# Fitting a helical minibinder to the strands of a DUF6265 protein

The site on this DUF6265 family protein from Flavobacterium poses a problem of mixed chemistry. Its strands and loops set aromatic and aliphatic side chains among acidic, basic and amide groups, so a binder has to cover the greasy parts while leaving the polar ones a partner or access to water. All structures and binding effects described here are computed, and none has been measured.

The target sequence is MISRISLLSIIVACVSCQKNSKSDKELIRSSEWLLGNWEQKTTEGLLVENWTKVNDSTLNATSLFIREKDTIHKETIVLQQTGENLTYKTTIKGQNNDQPILFLSKESLENQLIFENLNNDYPQKISYSKPKENQLLTELSGVQSGKQNTEKYILAKKN

The starting binder, a 66-residue helical design, is QELSPASSFYQFLLRFLPKEERQEFENEMQREYEERRNNGEDPEEIAEAMVEFFFRWMEARQQRRQ

Computed backbone of the complex, before any changes:
């Protein structure tokens, strides 16, 4: 009698744990529209952003600015879901002691991702959206040198 | 894509520099701009020179790190 009750208690606990883990990756799965090779030609050079899937909880990207075949700027990005949180980490060699700057998701909408760090110098807000199937809109915004600034880039999917 | 030293392209370029270096860069860029303007250079030529000034600054930074 007593051992049967103990077994039922163990089974109920295990079932509850499994239910919660099934939804843990929804934020990263809803972000997979970022995947691909994206670029924007400008008069001063080529902006390139390439998104790849690392695993079920992590996407990686590189953002490059290329001028006359030289990589002038490189930024590495890790988008990761931990529990119910989606984090955006960006790293630039030679800046912030080579340490990433962390941005937290504010709202994970099906067509839009918004990340914020109010303690960062600039940007304090990074957003991604997909206005068309083959376009990726990135927006950076915040206070820079005492002034509100917004940057917008529309990258085309590379075929 | 609009190219202007006081606009979105300037802000784009500033992100390429470490935060602690940006004030020195802005001061030197402002000095170069004022000198060229005072010399009566054409505004389009000044804009091209300011972009060139930035990339030369980046080049000098990379050589210092080597």

Each trial is compared with the parent, meaning the best design up to that point. Residues belong to the binder unless marked as the target's.

## Helix 1 and its neighbours on the strands

The first trial is Arg15Ser/Met58Glu. Arg15 forms a salt bridge with target Glu75, hydrogen-bonds to the backbone of target Gln95 and lies against target Tyr122 and Leu140, while Met58 only grazes target Ile72. With both substitutions, binding is likely to be much poorer. The variant has no reliable placement on the target. Serine has neither arginine's reach nor its charge, a plausible cause, though the new glutamate may contribute.

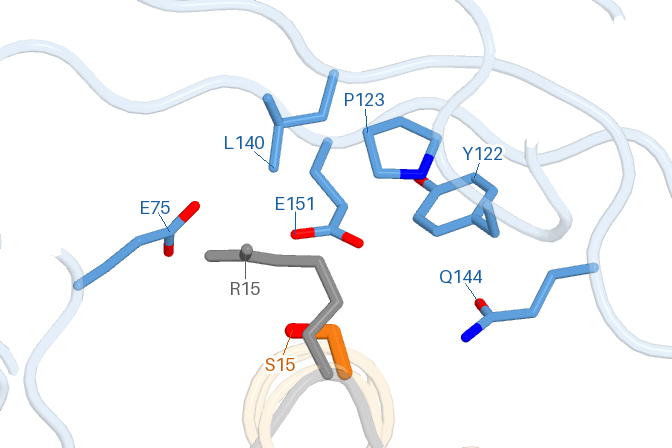
Arg15Ser overlaid on the parent's pose near target Glu75, Tyr122 and Leu140, with the old side chain gray, the new one orange and target residues blue. Throughout, dashed lines are the polar contacts of just the one model drawn; only those that persist from model to model count as bonds in the text.

Gln11Leu replaces an amide resting on target Asn149 and Glu151. It is predicted to be neutral for binding and is not kept. Leucine touches the same residues, suggesting that the amide matters little here, while Arg15 slips off target Tyr122.

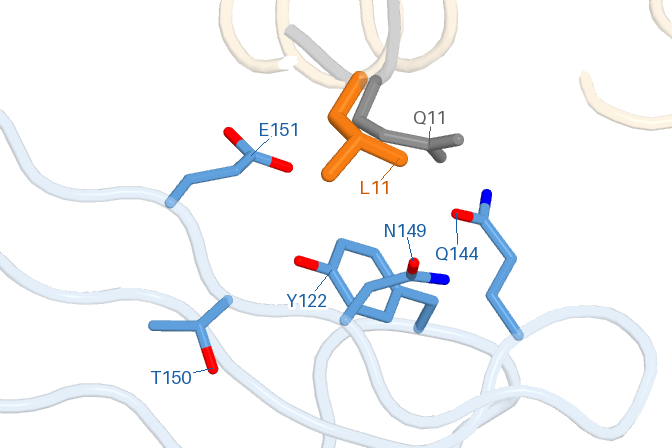
Gln11Leu beside target Asn149 and Glu151.

Phe12Glu/Phe55Pro removes two rings. Phe12 sits on target Leu47, Phe65 and Tyr153, and Phe55, in helix 3, on target Phe65, Arg67 and Ile72. The binder is expected to show a large loss in affinity, and no dependable pose emerges. Either substitution could be responsible, since one puts a charge on a hydrophobic patch and the other puts proline in a helix.

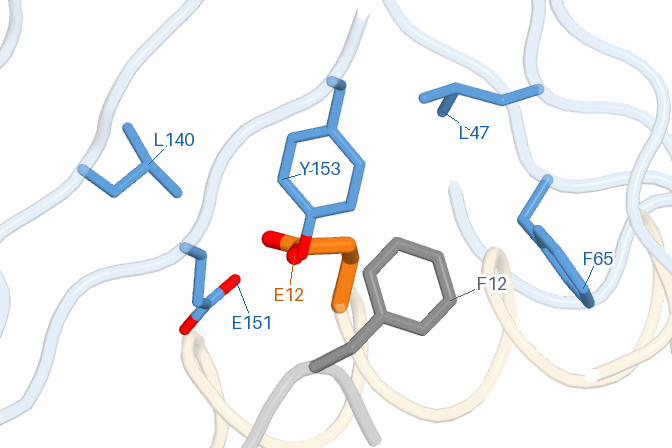
Phe12Glu overlaid on the parent's pose near target Leu47, Phe65 and Tyr153.

Phe16Leu/Arg22Tyr/Phe55Trp alters Phe55 again, along with Arg22, which pairs with target Asp121, and Phe16, which contacts target Phe65, His73 and the Gln95 backbone. The predicted verdict is an impaired binder. Its position is uncertain, so the lost salt bridge, the bulkier ring and the leucine cannot be told apart as causes.

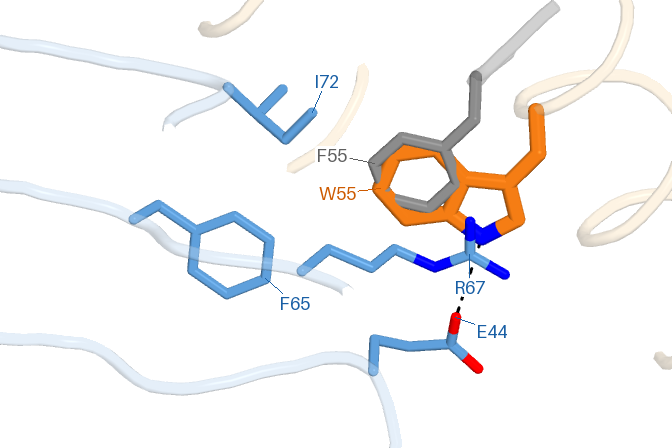
Phe55Trp with target Phe65, Arg67 and Ile72.

Phe16Lys changes only the ring lying on target Phe65 and His73. The complex is predicted to form less readily, again without a settled pose. A charged amine is probably costly to bury against these rings.

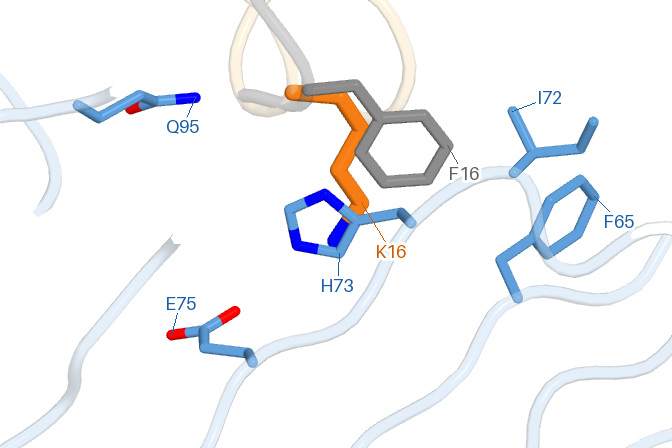
Phe16Lys with target Phe65, His73 and Gln95.

Arg15Glu/Leu17Gly reverses the charge facing target Glu75 and strips the side chain from a loop residue that hydrogen-bonds to target Gln95 through backbone. If both are made, binding is likely to be far poorer. No convincing complex results. Repulsion between the glutamates is a reasonable suspect, though glycine may also loosen the loop.

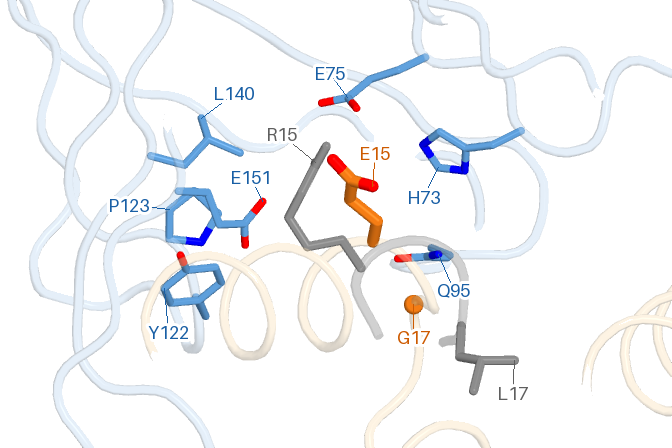
Arg15Glu/Leu17Gly overlaid on the parent's pose near target Glu75, Gln95 and Glu151.

Phe16Ile puts a branched aliphatic side chain where the ring meets target Phe65 and His73. It is likely to benefit binding, and the variant becomes the parent. Ile16 gives up target Phe65 but keeps His73 and the Gln95 backbone bond. Phe12 trades target Tyr153 for His73, Ser8 bonds to the backbone of target Lys152, and Gln11 bonds to target Asn149. A smaller residue that stays nonpolar, as lysine does not, seems to let helix 1 settle more comfortably.

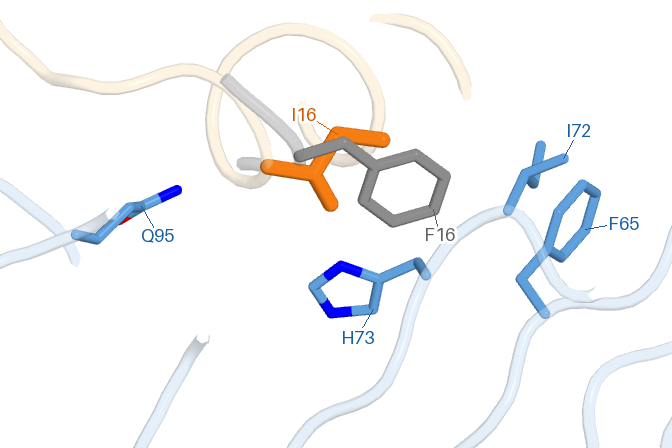
Phe16Ile with target Phe65, His73 and Gln95.

Phe12Leu/Arg15Ile makes two central residues aliphatic. In this parent Phe12 lies on target Phe65 and His73, and Arg15 pairs with both target Glu75 and Glu151. Predicted affinity falls sharply, and the binder finds no firm seat. Hydrophobic bulk apparently cannot replace the ring and the charge together, although neither loss is isolated.

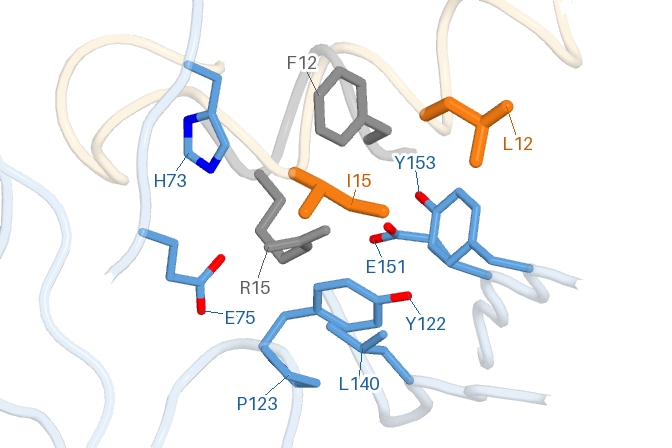
Phe12Leu/Arg15Ile overlaid on the parent's pose near target His73, Glu75 and Glu151.

## The flanks and the loop after helix 1

Arg22Met/Phe55Tyr removes the partner of target Asp121 and adds a hydroxyl to the ring on target Arg67 and Ile72. The computed verdict is a badly impaired binder, with no trustworthy pose. Both variants lacking Arg22 fare poorly, but both also enlarge residue 55, so the cause remains open.

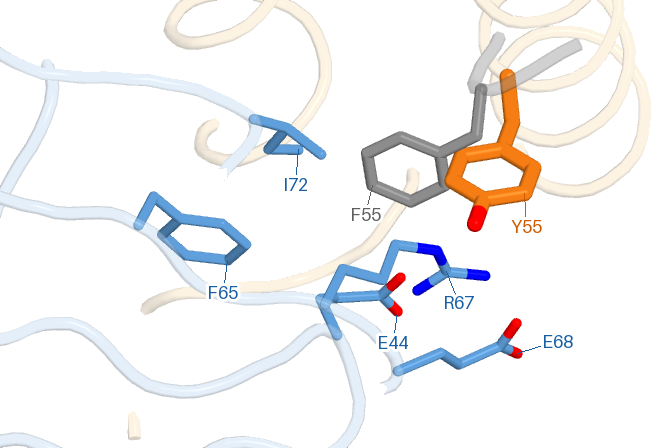
Phe55Tyr with target Phe65, Arg67 and Ile72.

Gln11Leu returns in a parent where the glutamine hydrogen-bonds to target Asn149 and touches target Glu151. The complex is expected to form about as readily, so the parent stands. Leucine keeps the packing without the hydrogen bond, and Ser8 gains a backbone bond with target Tyr153. An exposed amide bond may be worth little when water can replace it.

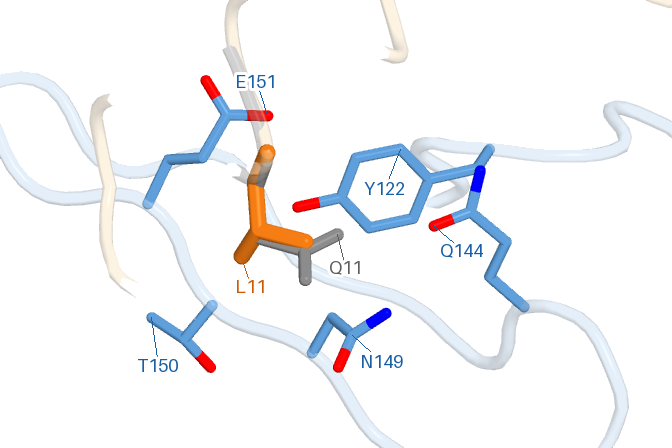
Gln11Leu next to target Asn149 and Glu151.

Leu17Met/Phe55Val changes the loop residue bonded to target Gln95 and shrinks the side chain on target Arg67 and Ile72. With this pair, binding is likely to be better, and both are carried forward. Val55 keeps only target Ile72, Met17 just brushes target Gln95, and Arg15 loses its bond to that residue. Meanwhile Ala47 reaches target Glu44, and Ser8 packs and bonds against target Tyr153. Less bulk at 55 may let helix 3 sit closer, but the methionine could share the credit.

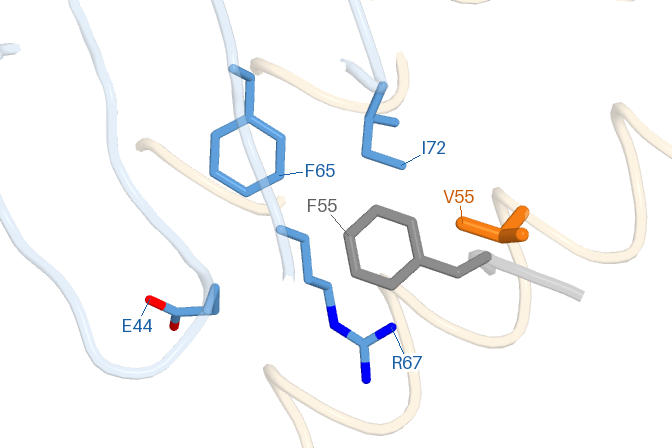
Phe55Val with target Phe65, Arg67 and Ile72.

Met17Ala trims a side chain that hardly reaches target Gln95. It is predicted to help binding and joins the parent. Alanine makes equally little contact, but Arg22 gains a hydrogen bond to the backbone of target Tyr122. The benefit is probably indirect, through the way the loop positions helix 2.

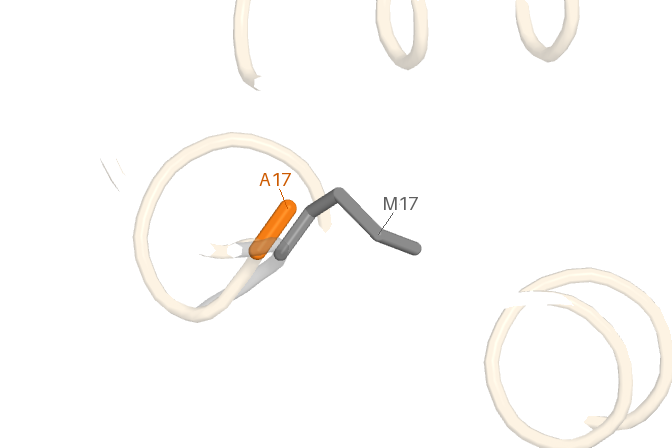
Met17Ala, with no target residue close enough to be drawn.

## The rim, the N-terminus and the outer helices

Ser8Gln/Glu26Asp/Glu48His changes three polar residues. Ser8 lies along target Glu151, Lys152 and Tyr153, Glu26 pairs with target Lys147, and Glu48 pairs with target Arg67 while sitting close to target Glu68. The binder is expected to gain affinity, and all three are kept. Gln8 retains the packing and the Lys152 backbone bond, Asp26 makes no lasting contact, and His48 hydrogen-bonds to target Arg67. Leu14 reaches target Gln144, while Arg15 lets go of target Glu75. Relief of repulsion from target Glu68 might offset the lost salt bridges, but no substitution is tested alone.

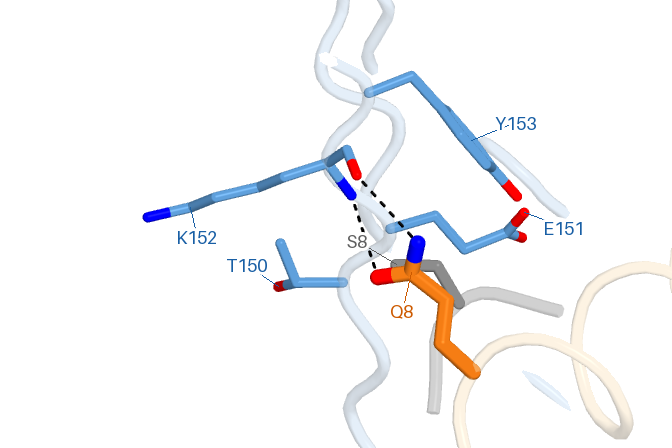
Ser8Gln alongside target Glu151, Lys152 and Tyr153.

Glu2Asn/Gln11Leu combines a terminal residue that has no stable target contact with the glutamine now resting on target Asn149. The predicted verdict is an improved binder, which becomes the parent. Asn2 stays free, while Leu11 spans target Asn149 and Glu151. Phe9 gains target Thr42 and Arg15 bonds to target Tyr153, though Gln8 loses some packing. Since leucine was neutral twice, the gain may come from the changed background or from removing a negative charge near an acidic site.

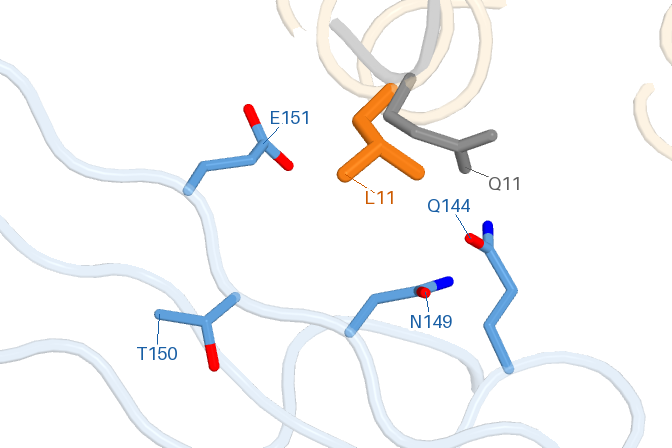
Gln11Leu with target Gln144, Asn149 and Glu151.

Pro5Glu replaces a proline at the start of helix 1 that makes no lasting target contact. The complex is predicted to form far less readily. Glu5 hydrogen-bonds to target Thr43 but comes close to target Glu44. Although Arg15 regains target Glu75, it leaves target Pro123, while Phe9 leaves target Thr42 and Phe12 leaves target Leu47. The new bonds seem to come at the price of a displaced helix, perhaps through repulsion or the loss of proline's rigidity.

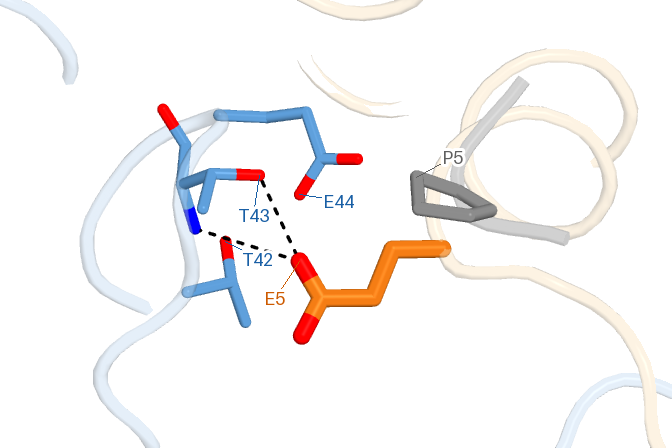
Pro5Glu beside target Thr42, Thr43 and Glu44.

Pro5Glu/Val51Met repeats that substitution and lengthens a valine nestled against target Glu44, Phe65 and Arg67. Binding is likely to be much poorer than the parent's. Glu5 again bonds to target Thr43, Met51 has no steady contact, and Phe9, Phe12 and Arg15 suffer the same losses. Pro5Glu alone could account for the result.

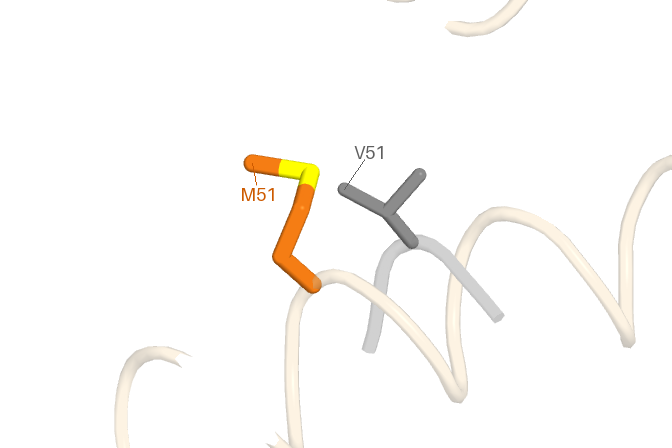
Val51Met with the parent laid onto the variant's pose and no target residue near enough to be drawn.

Tyr33Glu alters a helix 2 residue with no regular target contact. It is predicted to be strongly detrimental, leaving the binder without a well-defined pose. Interface contacts do not explain this; the tyrosine may help hold the binder's own helices together.

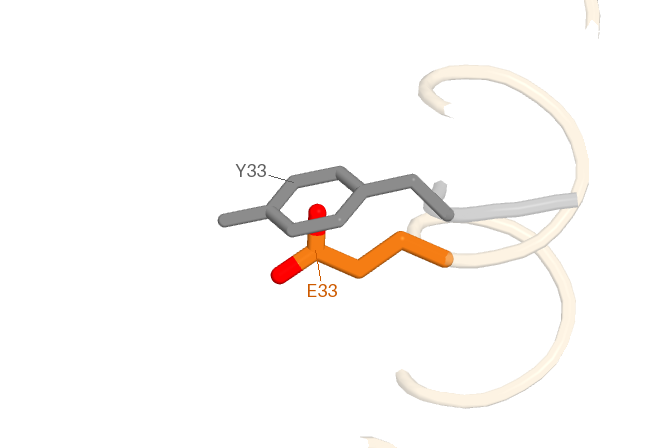
Tyr33Glu overlaid on the parent's pose, with no target residue in drawing range.

Lys19Val/Val51Met changes a loop lysine that lies on target Ile101 and bonds to target Asn120, plus the valine on target Glu44, Phe65 and Arg67. A large loss in affinity is expected. Val19 touches target Gln95 instead, and Met51 keeps the valine's partners, yet Phe9, Phe12 and Arg15 again leave target Thr42, Leu47 and Pro123. Either the lost lysine anchor or the longer methionine could be shifting the binder.

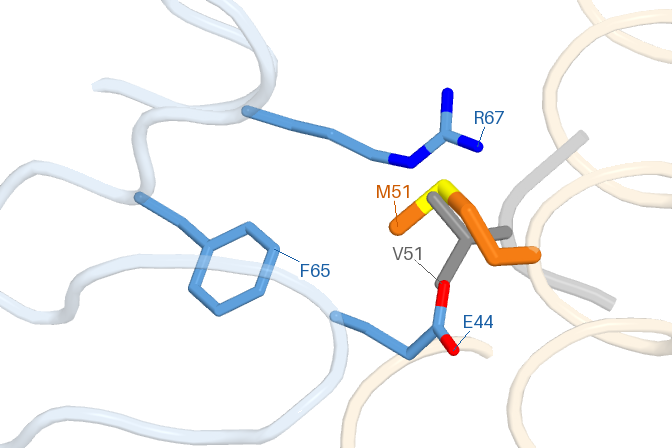
Val51Met with target Glu44, Phe65 and Arg67.

## The assembled interface

The best design is the one produced by Glu2Asn/Gln11Leu. Relative to the start it carries Glu2Asn/Ser8Gln/Gln11Leu/Phe16Ile/Leu17Ala/Glu26Asp/Glu48His/Phe55Val, and it is predicted to bind far better, with a confidently modelled interface.

Its sequence is QNLSPASQFYLFLLRIAPKEERQEFDNEMQREYEERRNNGEDPEEIAHAMVEFFVRWMEARQQRRQ

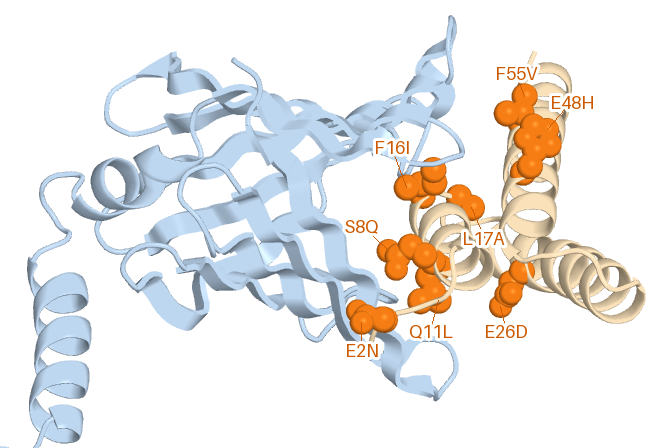
The final complex, with the target pale blue, the binder pale orange and side chains that differ from the start shown as orange spheres.

The predictions favor a hydrophobic centre of well-fitted side chains: phenylalanines at 9 and 12 over target Phe65 and its neighbours Thr42 and Leu47, isoleucine at 16 against target His73, and valines at 51 and 55 toward target Phe65, Arg67 and Ile72. Alanine serves better than methionine at 17, and position 11 accepts glutamine or leucine.

Around that centre, they favor long basic side chains, with Arg15 pairing with target Glu151, Arg22 with target Asp121, and Lys19 bonding to target Asn120. The evidence for these, as for Phe12 and the valines, comes from combined substitutions, while Phe9 is supported only by its contacts.

Single substitutions argue against lysine at 16 and against glutamate in place of Pro5 or Tyr33, and combined ones caution against extra bulk at 51 and 55. Above all, the predictions favor keeping helix 1 seated on the hydrophobic patch, since new polar bonds at the rim do not appear to repay the loss of that packing.